Designing a minibinder against thiamine phosphate synthase from Tistrella

The surface this binder covers on thiamine phosphate synthase from Tistrella is made mostly of loops. Prolines lie beside a few leucines from the underlying strands, forming a hydrophobic patch with aspartates and arginines scattered around it. The binder is a 70-residue helical miniprotein that meets this surface with its second and third helices.

Target sequence: MLITDRGRQGPPRPALLGGLKRGDLVIFRDYDAPDRPLLGRLWRRLTRARGIGLLVAGDRRLALALDADGQHLPGHRLRRPEIRHLPRPLPASAAVHDRRDLVRARRRGADLLLISPVLPTRSHPGARVLGPLRFRALARQTDRPVVALGGMDQSRMRQLHPCRNLAGFAAIDAFGRAD

Starting binder: MDVYESFYKRVERYLKSRKSRSSGSDDFDKSLRERARRIIKYIKKGDYSPEEVRKILDRFLFFFKIIFRR

The two are predicted to dock like this:
């Protein structure tokens, strides 16, 4: 699962999807992009061309407008009252950092949970992380699929087993190819 | 067969396929069936066109398949 970040990745382009397969997901974040709808349309075109799913973070109306496969609920959205007037049901992922976020995500009907931060990253040296044991402890408290985010790549997935509901990992930089 | 019955059949085919490839949890299967039922309930409460209903249901099926493709 690829997490978008315009500042780290540059403009949307096919090379950013090189490590993804048909049926993988992109979460379009870039909340503060000046032309967020245009950026979203570029990601929708790229993902559709490769059979990759698109989740749109934070803006349900934009997710519907882009014909996205679902929405992503960031942590700050879980902690606020949900706007009850929703135009259409959508599949949802949610950002989960602790047990409180898990409870909130369940109440919102999230279908997939991104648990973070799991492992140390170079971008946030010294930041506290869950580690494999706390990741598994959180994952055990839900029957929903979970995805590991923070310091993840394919080889590091082994550290998280056993975990029956582990569906994969998410990253900003782990999927790109050289142009 | 109507669109809702077709959806339930596709969910059940998916669950059967998962079980043959892995020892899936009964709790997961119950949860997915409950989610499918709630999705139908939400759609029936709204004023959705037949095309919108089909699109909503296809999005959920696609999303469910992605999660456990591996």
């Amino acid at each position: 699962m690829l997490i978008t970040d315009r500042g780290r990745q540059g403009p949307p382009r096919p090379a950013l999807l090189g490590g993804l397969k048909r049926g993988d997901l992109v979460i379009f974040r870039d909340y503060d992009a000046p032309d967020r709808p245009l950026l979203g349309r570029l990601w929708r075109r790229l993902t559709r061309a490769r059979g990759i799913g698109l989740l749109v973070a934070g803006d349900r109306r934009l997710a519907l407008a882009l014909d996205a496969d679902g929405q992503h609920l960031p942590g700050h959205r879980l902690r606020r009252p949900e706007i009850r007037h929703l135009p259409r049901p959508l599949p949802a992922s949610a950002a989960v950092h602790d047990r409180r976020d898990l409870v909130r995500a369940r109440r919102r009907g999230a279908d997939l949970l991104l648990i973070s931060p799991v492992l140390p990253t170079r971008s946030h040296p010294g930041a506290r992380v869950l580690g494999p044991l706390r990741f598994r402890a959180l994952a055990r408290q839900t029957d929903r699929p979970v995805v590991a985010l923070g310091g993840m790549d394919q080889s590091r997935m082994r550290q998280l087993h056993p975990c029956r509901n582990l569906a994969g990992f998410a990253a900003i930089d782990a999927f790109g190819r050289a142009d | 067969m109507d669109v809702y019955e077709s959806f339930y059949k596709r969910v059940e085919r998916y669950l059967k396929s998962r079980k043959s490839r892995s020892s899936g949890s009964d709790d997961f299967d119950k949860s997915l069936r409950e989610r499918a039922r709630r999705i139908i309930k939400y759609i029936k409460k709204g004023d959705y066109s037949p095309e919108e209903v089909r699109k909503i249901l296809d999005r959920f099926l696609f999303f469910f398949k992605i999660i456990f493709r591996r």

All structures and outcomes here are computed rather than measured, so any effect on binding may be mistaken. At each step, a script changes the running best, and the result is compared with that design.

Step 1. Together, F63W, F64L and I66M are expected to reduce affinity. In the starting binder, F63 rests against target L55, P91, D111 and L112, I66 lies on target G23 and L25, and F64 only grazes the surface. The variant cannot be placed reliably, so its contacts are unknown. Tryptophan may be too bulky for this site, though the three changes cannot be separated.

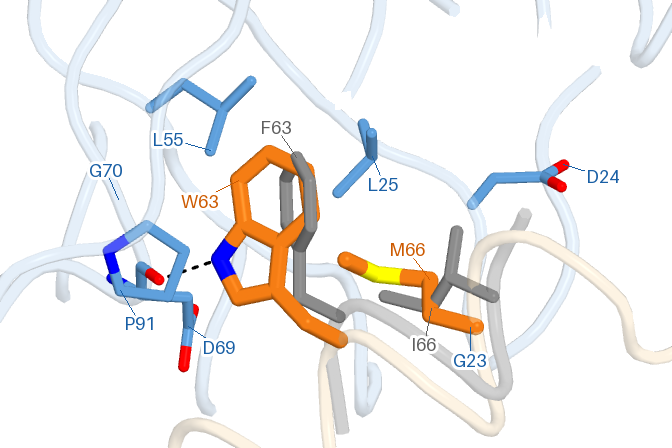
F63W and I66M near target L25, L55 and P91, with old side chains in gray, new ones in orange and target residues in blue. In every panel, a dashed line is a polar contact in that particular model; only those that persist from model to model count as bonds in the text.

Step 2. With I43F, R59Q and F60L, predicted affinity falls. Binder R59 forms a salt bridge with target D67, F60 covers target P89, L90 and P91, and I43 sits at the margin. No dependable pose emerges for the variant. Glutamine removes a charge and leucine a flat ring, and either loss could matter.

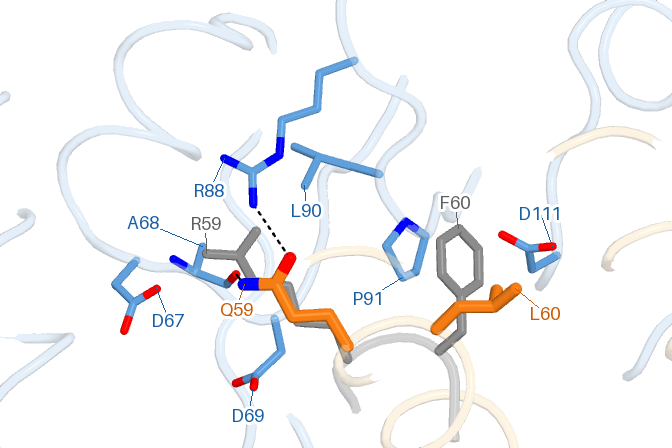
R59Q and F60L beside target D67, A68, L90 and P91.

Step 3. The combination of D27R, F60H and F62K is predicted to be advantageous. Binder D27 hardly reached the acidic target D143, whereas R27 hydrogen-bonds to the backbone of target T142 and touches N165. H60 keeps the phenylalanine's contacts. Binder K62 replaces a ring lying against target D69 with a salt bridge to it. Better charge matching plausibly outweighs the salt bridges lost from binder K55 and R70, and this becomes the running best.

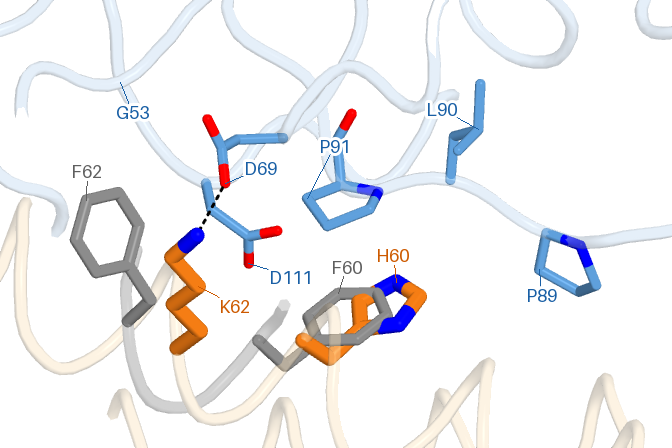
F60H and F62K with target D69, P89, L90 and P91.

Step 4. R59Q paired with H60M is expected to reduce affinity. Binder Q59 hydrogen-bonds to the backbone of target A68 but gives up the salt bridge to target D67 and the contact with L90. Binder M60 still touches target L90 and P91 but misses P89. The result suggests that the charge at 59, the ring at 60, or both are useful.

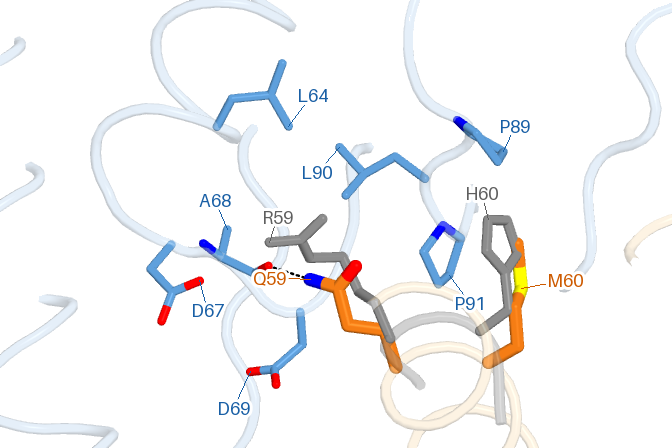
R59Q and H60M near target D67, A68, P89 and P91.

Step 5. S23I and F28L leave predicted affinity about the same. Binder position 23 has no lasting target contact with either side chain. At 28, the smaller leucine keeps target N165 and lets go of P145, apparently at little cost. The running best stays.

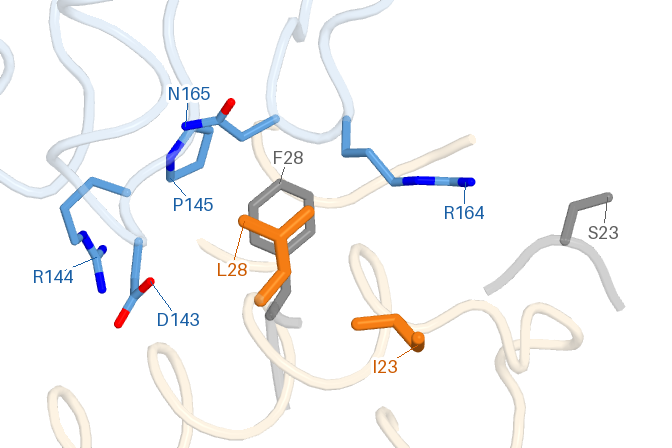
F28L and S23I, shown with target D143, P145 and N165.

Step 6. Next come R38V, F63E and R69A, and predicted affinity falls sharply. Binder R38 sat close to target R106 and R144, so removing its charge might have helped. However, F63E puts an acid where a ring met target L55, P91 and A92, next to the acidic D111. R69A also removes the arginine that paired with target D24. Both are plausible causes, although the variant has no trustworthy pose to check.

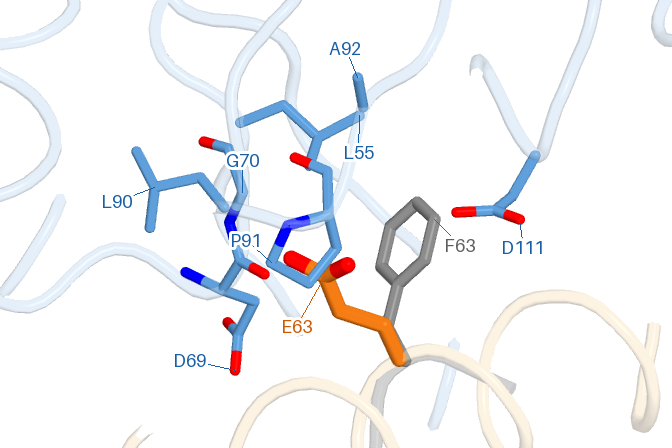
F63E laid onto the earlier design's pose, among target L55, P91, A92 and D111.

Step 7. R59K and R70N are expected to enhance affinity. Binder K59 preserves the salt bridge to target D67 and adds a hydrogen bond to the backbone of A68, while losing touch with L90. Binder R70 had no steady partner, but N70 hydrogen-bonds to the backbone of target A167. Either new bond may contribute, and both changes enter the running best.

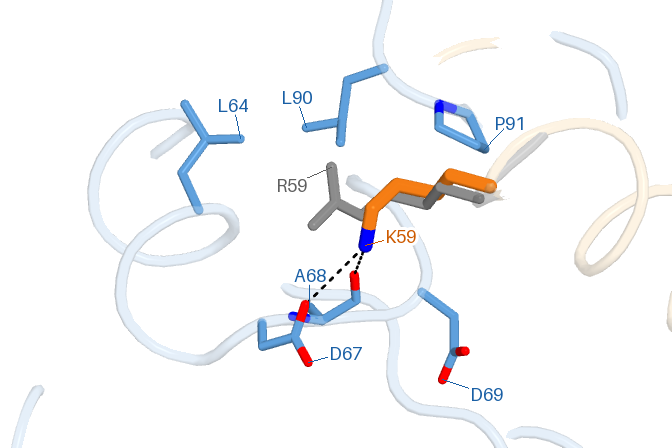
R59K alongside target D67, A68 and P91.

Step 8. The set Y42E, I67R and N70I is predicted to be damaging. Binder Y42 lay along target L86, P87 and P89, while E42 touches R88 instead. Binder R67 leaves the isoleucine's place against target D111, L112 and P145, and I70 cannot make the asparagine's side-chain hydrogen bond. The whole binder shifts, perhaps because it has lost hydrophobic support, which makes blame hard to assign.

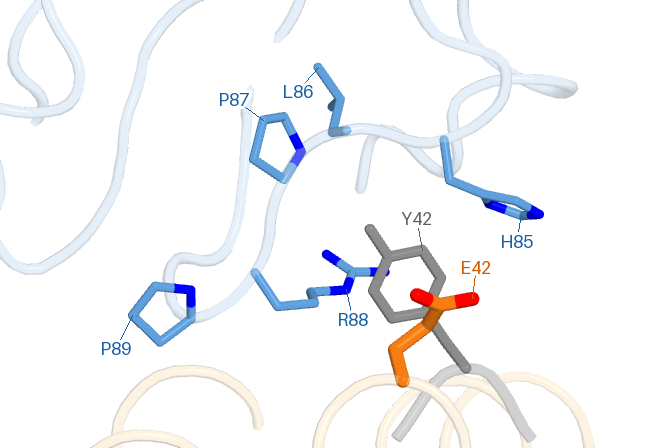
Y42E beside the target loop from H85 to P89.

Step 9. After F28M and F68Y, predicted affinity rises. Binder M28 keeps target P145 and N165 and also reaches D143, possibly because a flexible chain follows the loops better than a ring. Y68 touches target P145 just as F68 did. Some polar contacts with target R144 and R164 disappear, so the contacts only partly explain the gain. Both changes are carried forward.

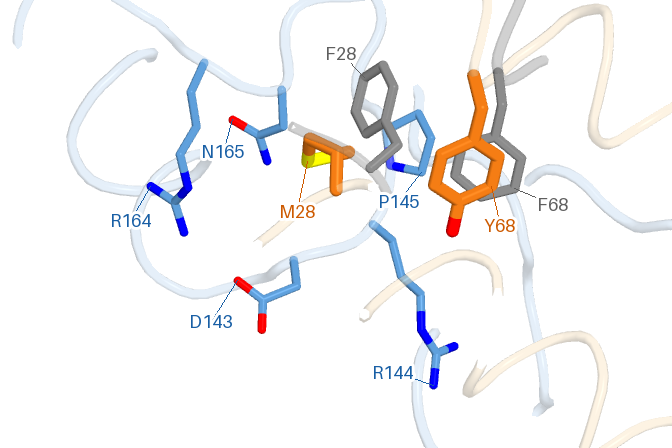
F28M and F68Y around target D143, P145 and N165.

Step 10. M28W, F63Y and R69E are expected to reduce affinity greatly. Binder W28 loses target D143. Y63 gains a hydrogen bond to the backbone of target A92 but no longer touches L25 or L112, which may be a poor trade in a hydrophobic site. Binder E69 loses the arginine's salt bridge to target D24, whose charge it now shares. Any of these could contribute.

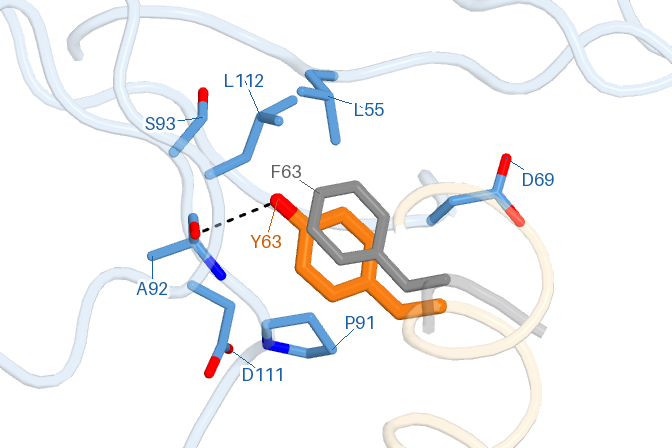
F63Y with target L55, P91, A92 and L112.

Step 11. S25K with Y42E is predicted to be tolerated, without displacing the running best. Binder position 25 stays clear of the target, and E42 only brushes target P89, where the tyrosine rested. That contact seems dispensable here, which points toward I67R or N70I as the trouble in step 8, although Y42 had more contacts then.

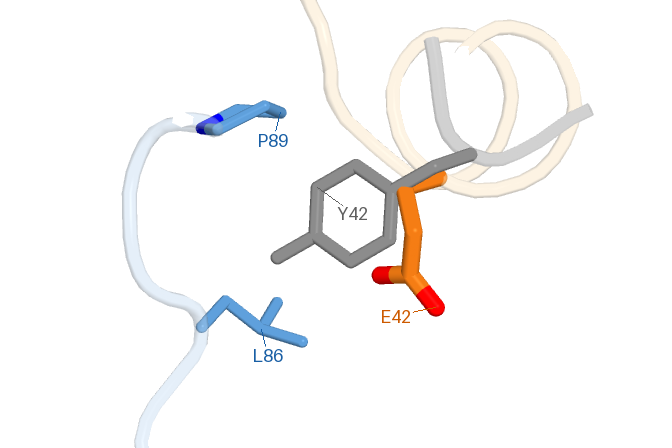
Y42E near target L86 and P89.

Step 12. When Y14L and S23I accompany Y42E, predicted affinity holds roughly level. Binder position 14, in the first helix, has no steady contact before or after, and I23 just skims target R164. Binder E42 again loosens the contact with target P89 at no evident cost. None of these changes is kept.

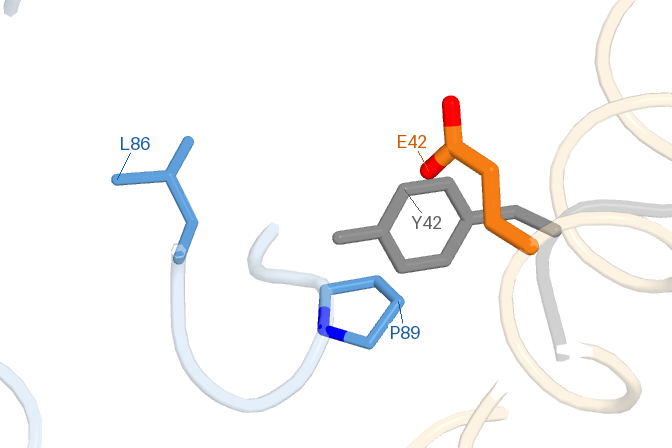
Y42E, shown with target L86 and P89.

Step 13. S31T and D47N are expected to have little effect on affinity. Binder S31 hydrogen-bonds to the backbone of target D143, while T31 simply leans against D143 and R144. The added contact may offset the lost bond. Position 47, in a binder loop, engages the target in neither form. The running best is unchanged.

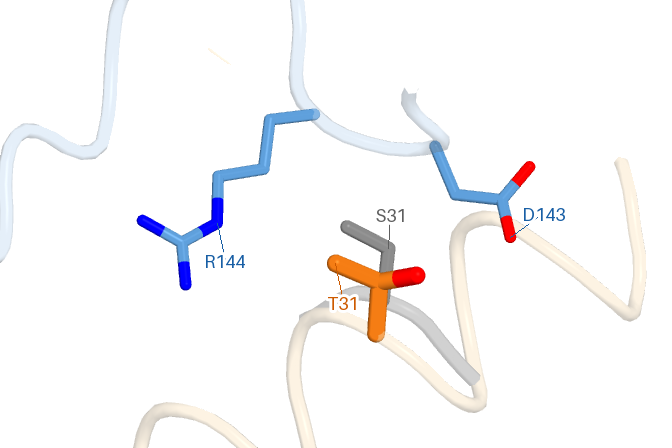
S31T next to target D143 and R144.

Step 14. Making E52Q, K62L and I67D together is predicted to be severely damaging. Binder position 52 has no steady contact either way. L62 still touches target D69 but cannot form a salt bridge. The binder's new aspartate at 67 abandons target D111, L112 and P145, as arginine did in step 8. That site probably prefers a nonpolar side chain, though the lost lysine may share the blame.

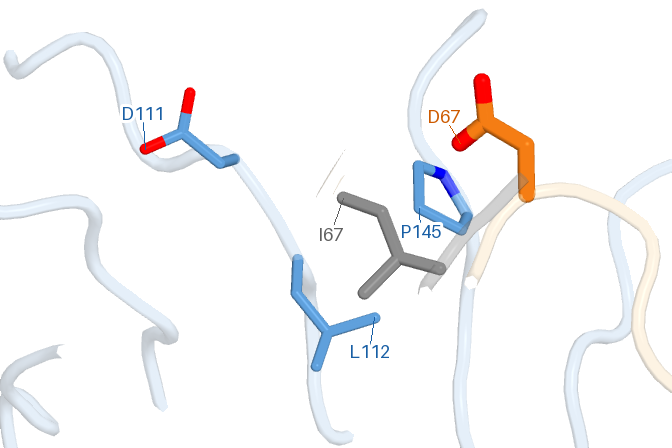
I67D by target D111, L112 and P145.

Step 15. K41E and H60F produce no clear change in predicted affinity, and neither is kept. Binder position 41 stays out of the interface, and F60 covers target P89, L90 and P91 just as histidine does. Flat rings commonly sit well against prolines, and either seems to serve. The gain in step 3 therefore more likely came from D27R or F62K.

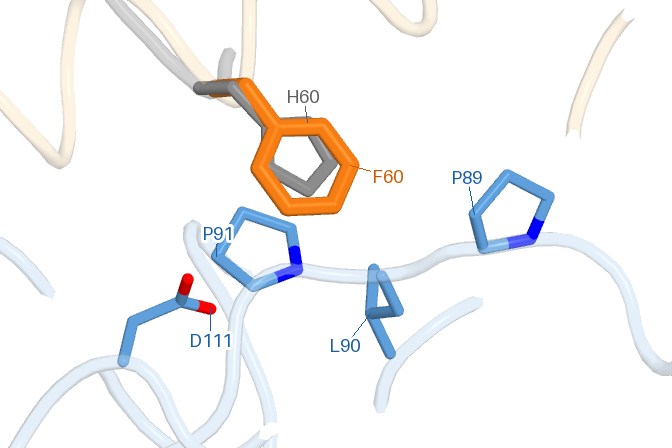
H60F against target P89, L90 and P91.

Step 16. Under K59A and H60D, predicted affinity falls steeply. Alanine cannot reproduce binder K59's salt bridge to target D67 or its hydrogen bond to A68. Aspartate replaces the ring covering target P89 to P91 with a small charged group. The variant's position on the target is uncertain, so these explanations rest on the old contacts.

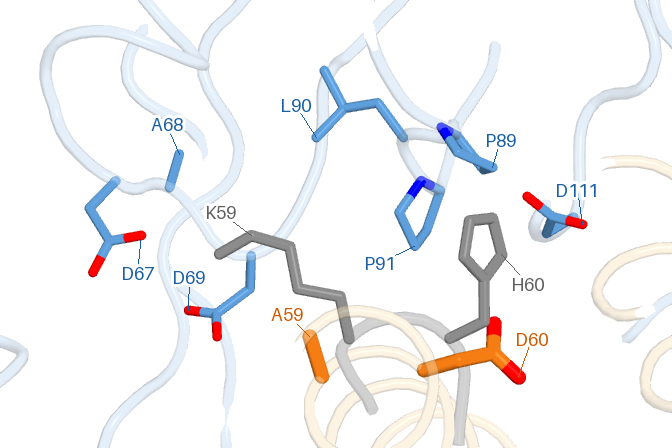
K59A and H60D near target D67, A68, P89 and P91.

Step 17. S6E and D47N are predicted to be tolerated. Neither binder position has a lasting target contact before or after, which fits the neutral result. Binder Y42 picks up a hydrogen bond to the backbone of target P87 without apparent benefit, and the running best stands.

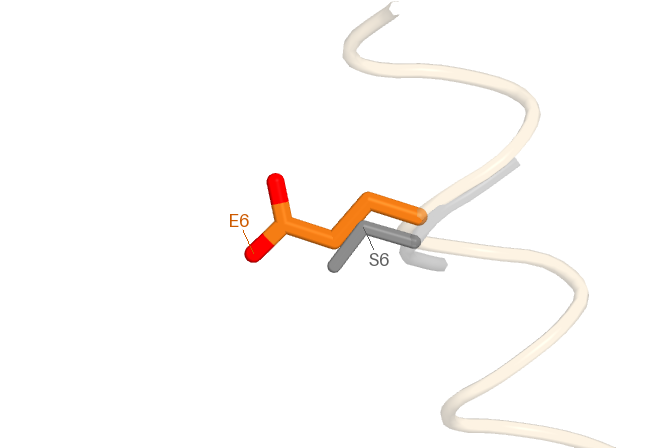
S6E, with no target residue close enough to be drawn.

Step 18. With F64Y and N70D, predicted affinity is essentially unchanged. Either ring at binder position 64 only grazes target D111. Binder N70, by now just brushing target L166, gives way to an aspartate with no steady contact. Both positions appear peripheral in this design, and the changes are dropped.

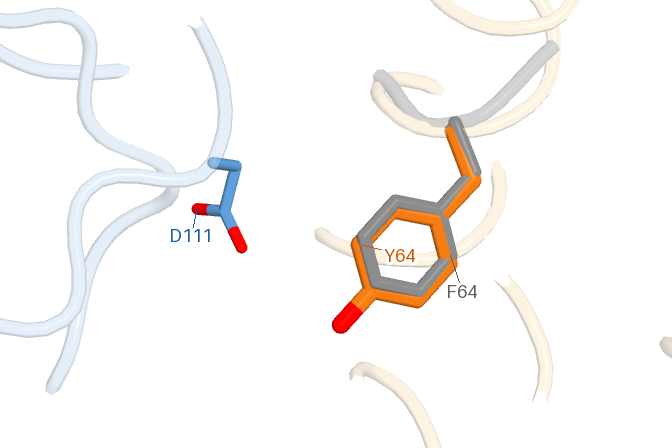
F64Y beside target D111.

The best design overall is the one from step 9, carrying D27R, F28M, R59K, F60H, F62K, F68Y and R70N. Its predicted affinity is far higher than the starting binder's, and its interface is modelled with confidence.

Final binder: MDVYESFYKRVERYLKSRKSRSSGSDRMDKSLRERARRIIKYIKKGDYSPEEVRKILDKHLKFFKIIYRN

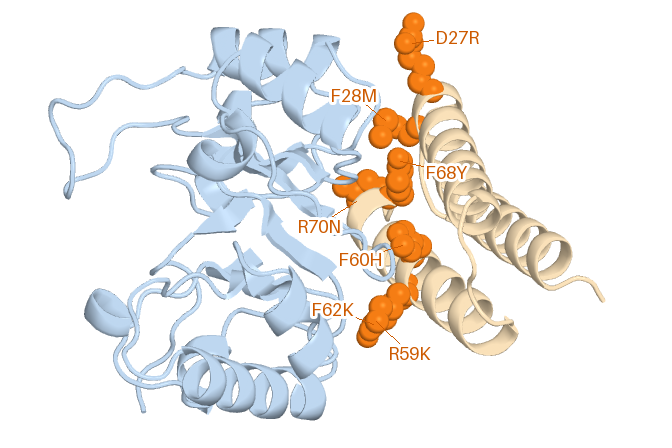
The whole final complex, with the target in pale blue, the binder in pale orange and side chains that differ from the start as orange spheres.

So what does this target want? The predictions favor a hydrophobic center on the binder's third helix: phenylalanine at 63 against target L25, L55, P91 and L112, isoleucine at 67 against target L112 and P145, and a histidine or phenylalanine ring at 60 over target P89 to P91. Around that center, they favor positive charges facing the target's aspartates. Binder K59 pairs with target D67, binder K62 with target D69, and binder R69 with target D24. Binder R35 also pairs with target D111, though it was never varied.

On the second helix, the preferred design has arginine at 27 and methionine at 28, near target R164 and P145 respectively. Binder positions 31, 42 and 64 accept the alternatives tried, as do several positions away from the interface.

The changes to avoid, according to the predictions, are larger or more polar replacements for binder F63, charges at binder 67, ringless side chains at 60, and loss of the positive charge at 59, 62 or 69. These were all tested alongside other changes, so the overall pattern deserves more trust than the verdict on any single residue.